The target is the plasmid stabilization system protein ParE from Pedobacter, possibly a single domain of it: MELSVSFSEEAYETLFAIGVFLEDSWGYEYANKFINSVYQKIDLVAIQPFIYEPISLDNNVRKGVISKFTSFYYQVYEKEIRILFFFDNRQEPLIT

The starting binder is a 125-residue nanobody: DVQLVESGGGLVQPGGSLRLSCAASGFTISSYVMGWFRQAPGKEREFIGAISKSGHFTYYAISERGRFTISRDNSKNTLYLQMNSLRPEDTAVYYCAAIRYRYGRVGSESAVAYWGQGTLVTVSS

Structure prediction before any mutation:
């Protein structure tokens, strides 16, 4: 059974931030391949929502993997998955 | 002289559409994340959304409910805001902004390098 997908506001903002970072660092083609990988993985999770184990004893949140550097976090509901946010470990804020 | 000039504002009926333009001079927008803000009478200025340097990534604040679309044409040095299904509460002065975006929050006014002069949009029957 394929579940519907919703994004939190933080998911939209973090995906934007990662996309901009990748485009600035390695150009559009690289960033575009990344975004395609994100949606391919989300499609997989919508079909197999339990493919990733929960990250805590509470079993509320699961961590999916986009790449060696990028993860996404999601929750499973009866008829949907909710993408909470994305995280890329290469991206650091600059403090001036 | 660095300048951002918005145009396309005016009076529109509820349910109508309007396209705003923002023309830059004195610099190229291709080097900036570009954004739109608005300020309704008596309110603080609020972030609408932003678009990456290439135009391929967009982010919209909660005020965007599928009604607003940001685009850019770097060859014309121009930013656009397409607004559909307009409501009286969309009445505001709309500002374009060139943003020195860093990792994290894109809607902070402290990151804005250049502000436009603003264009008034009035949604009224």
């Amino acid at each position: 059974m394929e579940l519907s997908v919703s994004f939190s506001e933080e998911a939209y903002e973090t995906l934007f931030a990662i996309g901009v970072f990748l485009e600035d660092s390695w150009g559009y083609e690289y960033a575009n391949k990344f975004i395609n990988s994100v949606y391919q993985k989300i499609d997989l999770v919508a079909i197999q929502p339990f493919i990733y184990e929960p990250i805590s004893l509470d079993n509320n949140v699961r961590k999916g993997v986009i790449s060696k550097f990028t993860s996404f976090y999601y929750q499973v509901y009866e008829k949907e998955i909710r993408i909470l946010f994305f995280f890329d470990n290469r991206q650091e804020p600059l403090i001036t | 002289d660095v300048q951002l000039v918005e145009s396309g504002g005016g009076l529109v009926q509820p349910g109508g559409s309007l396209r705003l333009s923002c023309a830059a001079s004195g610099f190229t927008i291709s080097s900036y994340v570009m954004g739109w803000f608005r300020q309704a009478p008596g309110k603080e200025r609020e972030f609408i959304g932003a678009i990456s340097k290439s135009g391929h990534f967009t982010y919209y604040a909660i005020s965007e409910r599928g009604r607003f679309t940001i685009s850019r044409d770097n060859s014309k040095n121009t930013l656009y805001l397409q607004m559909n299904s307009l409501r009286p509460e969309d009445t505001a002065v709309y500002y374009c902004a060139a943003i020195r975006y860093r990792y994290g929050r894109v809607g902070s006014e402290s990151a804005v390098a250049y502000w436009g002069q603003g264009t008034l949009v009035t949604v009224s029957s």

The site is mostly helical, with target Y12, F16, A17 and V20 forming a hydrophobic patch flanked by acidic E9, E10 and E13 at one end and E23 and D24 at the other. The nanobody engages it mainly through CDR2 and CDR3, the latter also reaching the target's C-terminal residues. Numbering runs sequentially along each chain rather than following an antibody scheme. All structures and binding outcomes here are computed, and none has been measured. Each variant is compared with the parent sequence, the best design up to that point.

T58V, in CDR2, leaves computed binding about the same. Threonine and valine are similar in size and both only graze target F16, so the hydroxyl appears dispensable. The parent sequence stays in place, as it does whenever a variant fails to improve on it.

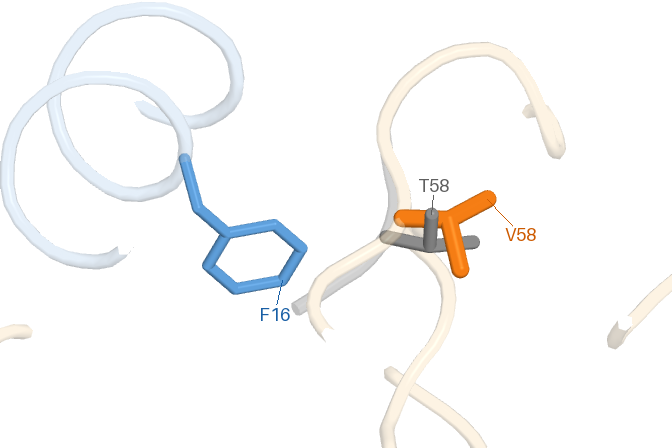
T58V is shown near target F16, with the old side chain gray, the new one orange and target residues blue. Dashes in these pictures mark polar contacts in a single prediction; the text goes by what most predictions agree on, which may be fewer bonds.

F57H is disfavored by the calculation. In CDR2, the phenylalanine lies against target F16, G19, E23, A31 and I35, whereas the histidine variant cannot be placed reliably. A smaller, more polar ring probably suits this largely nonpolar surface less well.

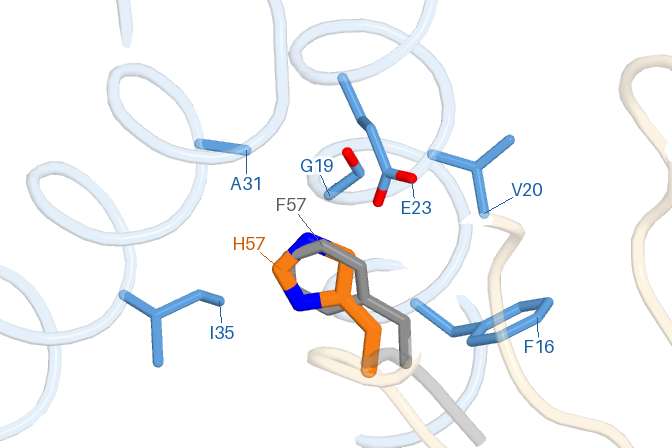
F57H is shown with target F16, G19, V20, E23, A31 and I35.

With I51W/R102Y/G104A, predicted affinity falls sharply. In the parent sequence, R102 of CDR3 rests on target L94, while binder I51 and G104 skim target F16 and E13, respectively. The variant has no dependable binding geometry. Crowding by tryptophan or reduced loop flexibility could contribute, but the changes cannot be separated.

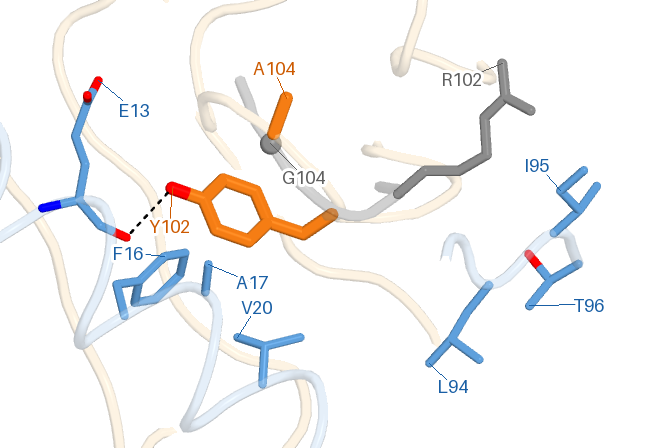
R102Y and G104A appear with target E13, F16, A17, V20 and L94 to T96.

F57I/T58H/R105H performs about as well as the parent sequence in silico. Isoleucine keeps the contacts with target F16, G19 and E23 but not A31 and I35, suggesting that an aliphatic side chain can serve here. Binder position 58 still grazes target F16, and position 105 loses a marginal contact with target E13.

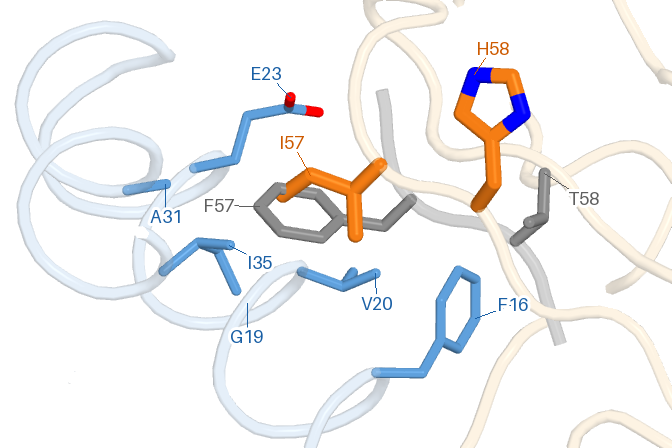
F57I and T58H are shown with target F16, G19, V20, E23, A31 and I35.

K53N is expected to hurt binding. The CDR2 lysine lies against target D24 and forms a salt bridge with it, while the shorter, neutral asparagine only brushes target E23. Loss of the charge pair is the likely cause.

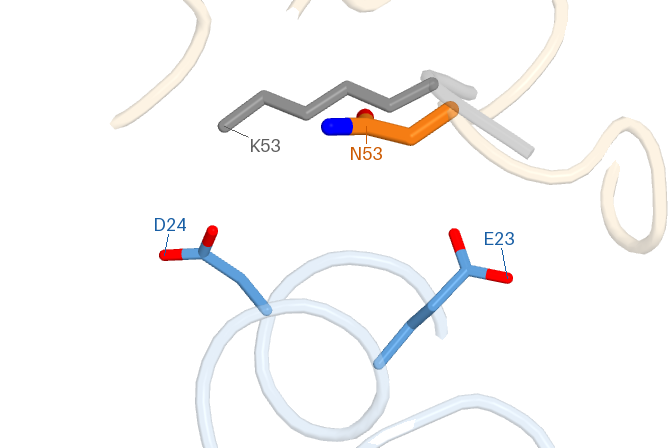
K53N is shown beside target E23 and D24.

For Y59A/Y101N/Y103F, computed binding goes down steeply. Beforehand, binder Y59 covers target Y12, E13 and F16, binder Y101 covers target F16, A17 and V20, and binder Y103 meets target Q91 and E92. No reliable pose emerges afterward. Removing two rings from the hydrophobic patch at once may be responsible, although no single change is isolated.

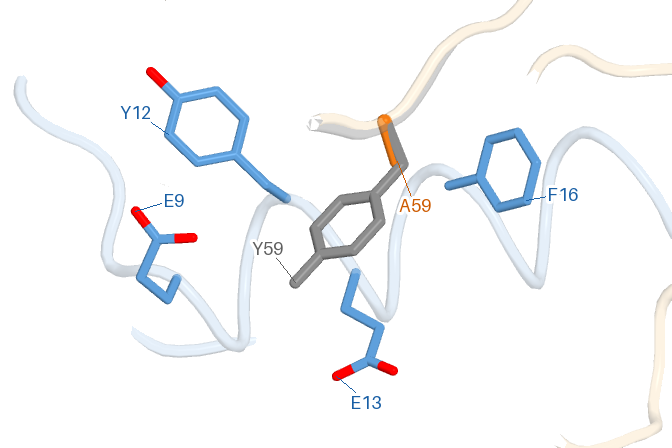
Y59A is laid onto the earlier design's pose, with target E9, Y12, E13 and F16.

S52L underperforms in silico. The CDR2 serine lightly touches target F16, V20 and E23, and leucine packs against these and G19. Other contacts appear too, but binder H56 loses target Y28, and binder F57 loses target G19 and E23. The added bulk seems to displace its neighbors.

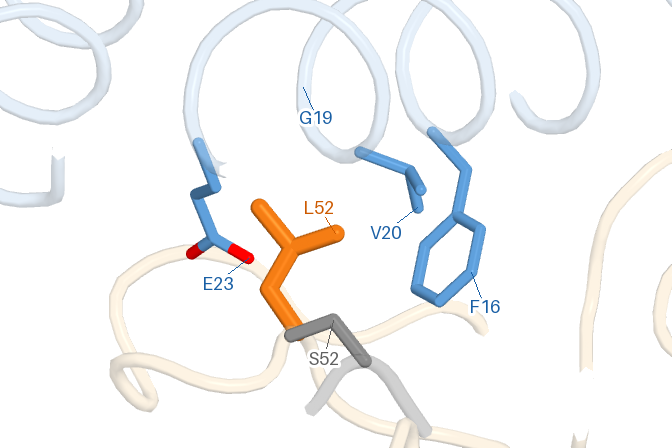
S52L is shown with target F16, G19, V20 and E23.

Y101A makes little difference to predicted affinity. The CDR3 ring's contacts with target F16, A17 and V20 disappear. Meanwhile binder V33 and A50 close in on target F16, and binder H56 gains a hydrogen bond to target E23, which may compensate.

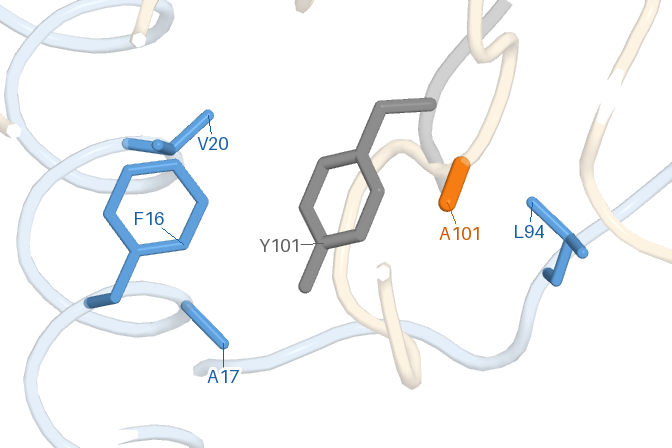
Y101A appears with target F16, A17, V20 and L94.

The calculation strongly disfavors S52E. The variant cannot be positioned with confidence, but the serine it replaces sits near target F16, V20 and E23. Glutamate would plausibly add both crowding and a negative charge beside nonpolar residues and another carboxylate.

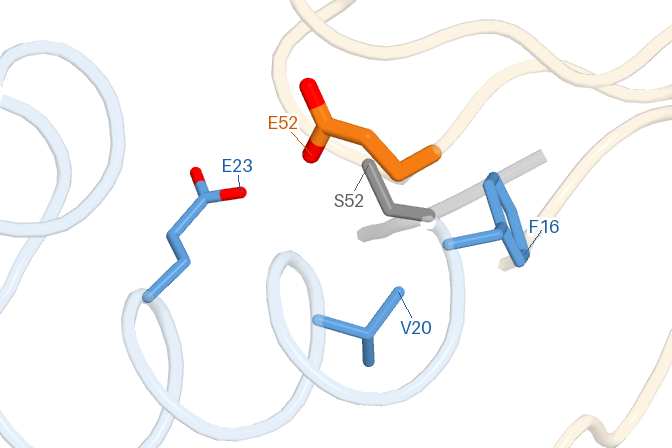
S52E is shown with target F16, V20 and E23.

After I51V, computed binding is essentially level. This CDR2 position gives up a faint contact with target F16, and binder Y103 picks up target L94. Trimming so marginal a side chain appears to matter little.

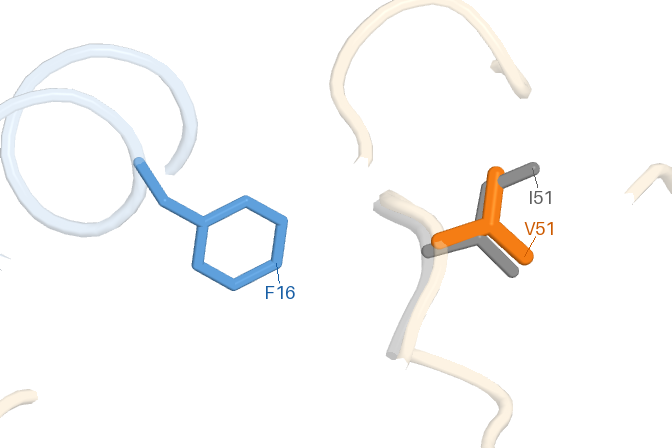
I51V is shown near target F16.

Predicted affinity falls with F57R. Arginine retains target F16 and G19 and adds a salt bridge to target E23 and a hydrogen bond to target N32. However, it loses target A31 and I35, and binder Y101 leaves target F16 as binder A50 reaches it. Together with histidine, this suggests a nonpolar preference that the new polar bonds do not offset.

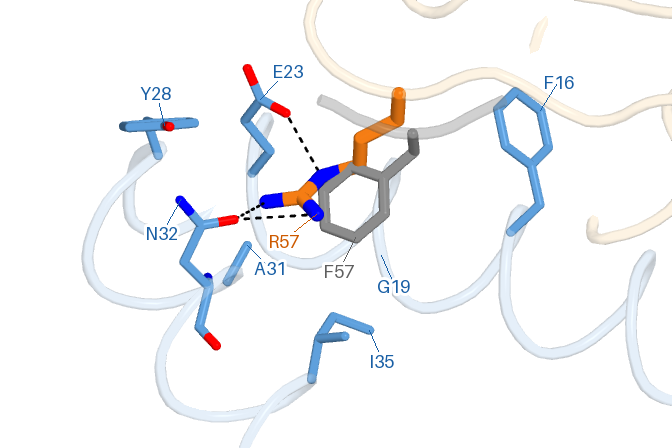
F57R appears with target F16, G19, E23, Y28, A31, N32 and I35.

S54R/F57M/T58W is expected to hurt binding considerably. It removes the serine that hydrogen-bonds to target E23, replaces the well-packed phenylalanine and enlarges a residue near target F16. With no trustworthy pose for the variant, the contacts cannot show which CDR2 change is responsible.

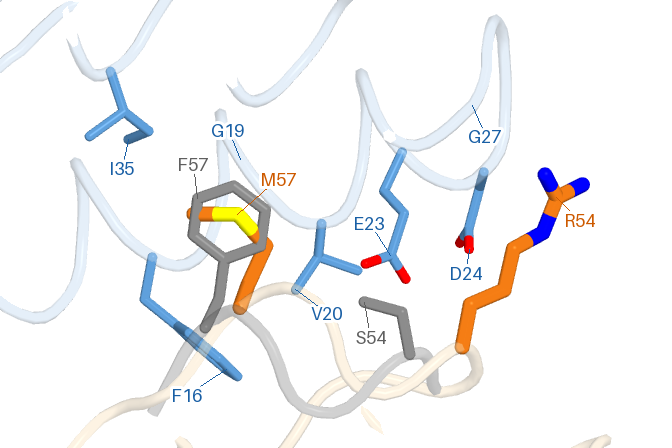
F57M and S54R are shown with target F16, G19, V20, E23, D24, G27 and I35.

G107S is favored by the calculation and joins the parent sequence. The CDR3 glycine has no stable target contact, whereas serine hydrogen-bonds to target E13 through both backbone and side chain, which probably anchors the loop. Elsewhere, binder V33 and A50 replace binder Y101 on target F16, and binder H56 bonds to target E23.

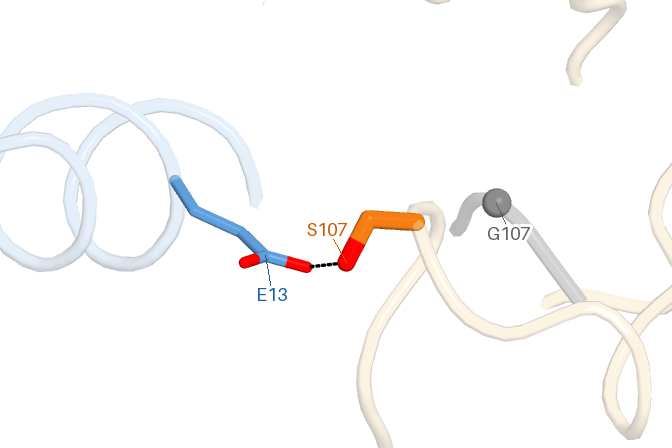
G107S is shown beside target E13.

With S107Y, computed binding goes down. Tyrosine lies against target E13 and F16 but loses the serine's hydrogen bonds, and framework I62 loses its backbone bond to target E9 and its contact with target Y12. A small polar residue seems to fit better, and serine is retained.

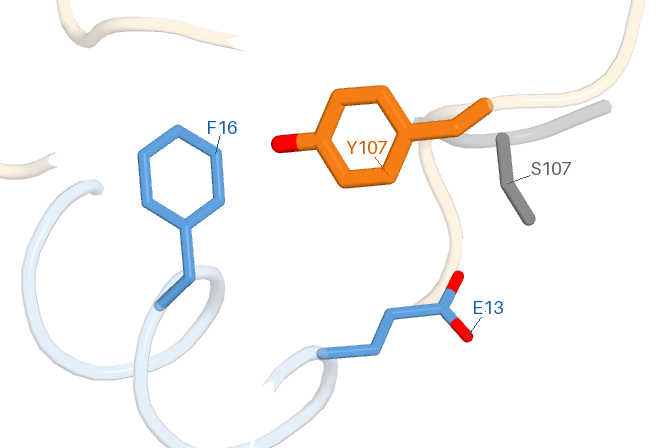
S107Y appears with target E13 and F16.

R105K leaves predicted affinity roughly unchanged. In this setting, both arginine and lysine extend from CDR3 to rest against target E13, so contact and positive charge are conserved. Arginine stays.

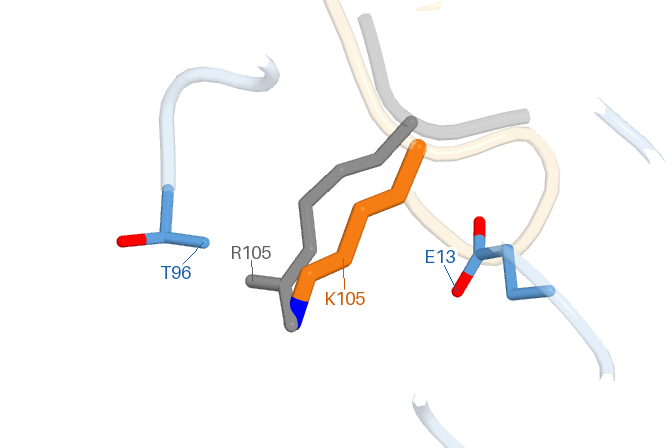
R105K is shown with target E13 and T96.

F57L/Y59N/A111N outperforms the parent sequence in silico, and all three changes are carried forward. Leucine keeps target F16, G19 and E23 while releasing Y28 and A31. Binder N59 keeps target Y12 and F16 but not E13, and CDR3 position 111 has no stable contact in either form. Binder S52 takes over from H56 in hydrogen-bonding to target E23, binder Y101 returns to target F16, and binder R105 forms a salt bridge with target E10. Smaller CDR2 side chains may let the loops settle better, but no change can be credited alone.

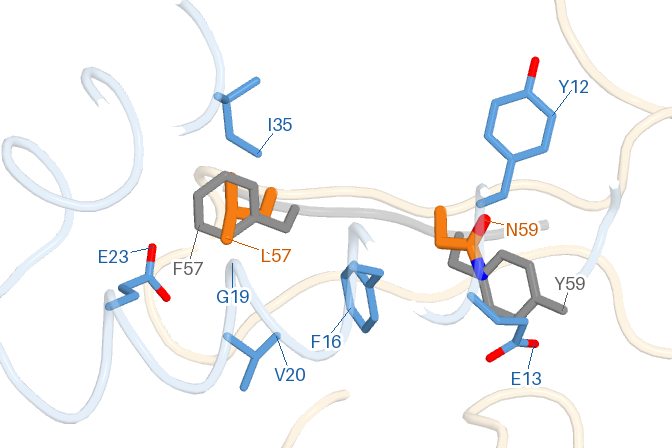
F57L and Y59N appear with target Y12, E13, F16, G19, V20, E23 and I35.

Predicted affinity rises with Y103G, which enters the parent sequence. The CDR3 tyrosine leans on target L94, while glycine merely skims target A17. Binder L57 gains target V20, and binder R105 adds a salt bridge to target E9. Giving up a peripheral contact may free the loop to fit the helical face.

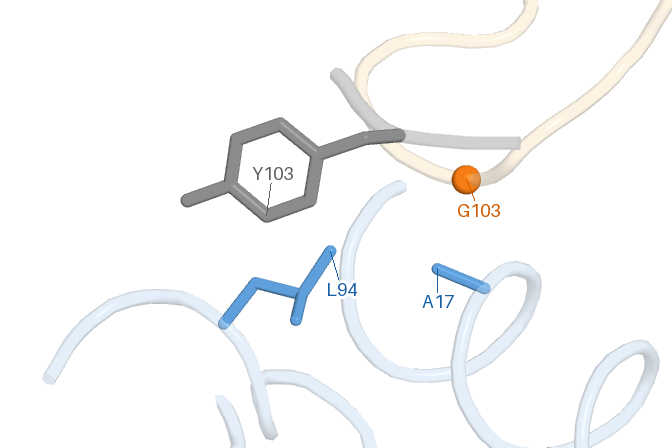
Y103G is shown with target A17 and L94.

K53R/N59Y/R105L underperforms by a wide margin in silico. Binder R53 preserves the salt bridge to target D24, binder Y59 adds hydrogen bonds to target E9 and E13, and framework R65 pairs with target E9. Leucine still touches target E13 but cannot form the salt bridges to E9 and E10, and binder Y101 loses target F16. These losses may outweigh the gains, although the changes are not separated.

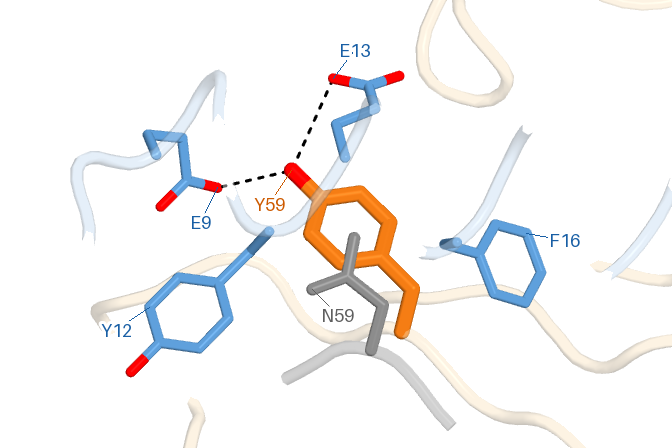
N59Y is shown with target E9, Y12, E13 and F16.

N59Y/Y101N/R105K lowers computed binding. Binder Y59 hydrogen-bonds to target E9, and position 101 trades its packing on target F16, A17 and V20 for a hydrogen bond to D24. Lysine contacts target E13, L94 and T96 without bridging to E9 or E10. Those bridges were absent when R105K alone was neutral, so arginine may matter more now, though either accompanying change could also explain the drop.

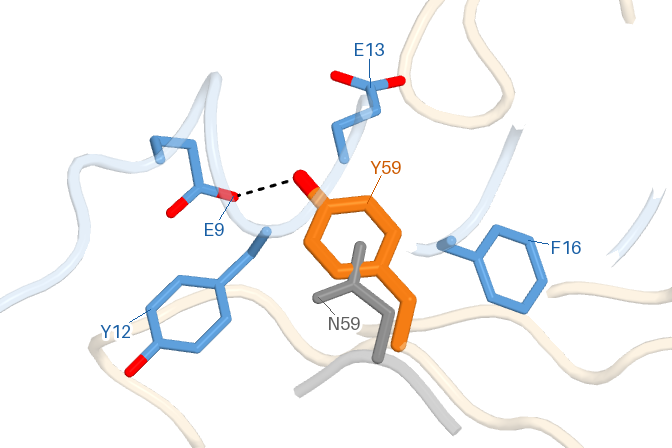
N59Y appears beside target E9, Y12, E13 and F16.

The best design carries F57L/Y59N/Y103G/G107S/A111N and has a confidently modelled interface, with predicted binding far better than at the start: DVQLVESGGGLVQPGGSLRLSCAASGFTISSYVMGWFRQAPGKEREFIGAISKSGHLTNYAISERGRFTISRDNSKNTLYLQMNSLRPEDTAVYYCAAIRYRGGRVSSESNVAYWGQGTLVTVSS

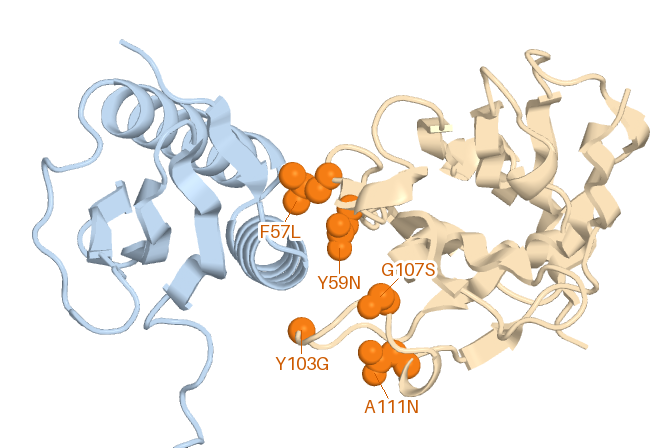
The whole final complex is shown with the target pale blue, the binder pale orange and side chains that differ from the start as orange spheres.

The predictions favor a binder that covers the hydrophobic patch around target F16 and supplies polar partners at both acidic ends. In the middle, binder position 57 suits a nonpolar residue such as leucine, supported by V33, N59, V106 and Y101, although the last ring was dispensable in the starting design. At one end, binder S52 and S54 hydrogen-bond to target E23, and a positive residue at binder position 53 pairs with target D24. At the other, binder R105 bridges to target E9 and E10, and the small, polar binder S107 bonds to target E13, with glycine preferred over tyrosine at binder position 103. The calculations argue against bulk or negative charge at binder position 52, histidine or arginine at 57, a large ring at 107, and loss of positive charge at 53 and probably 105, even when the replacement makes new contacts of its own.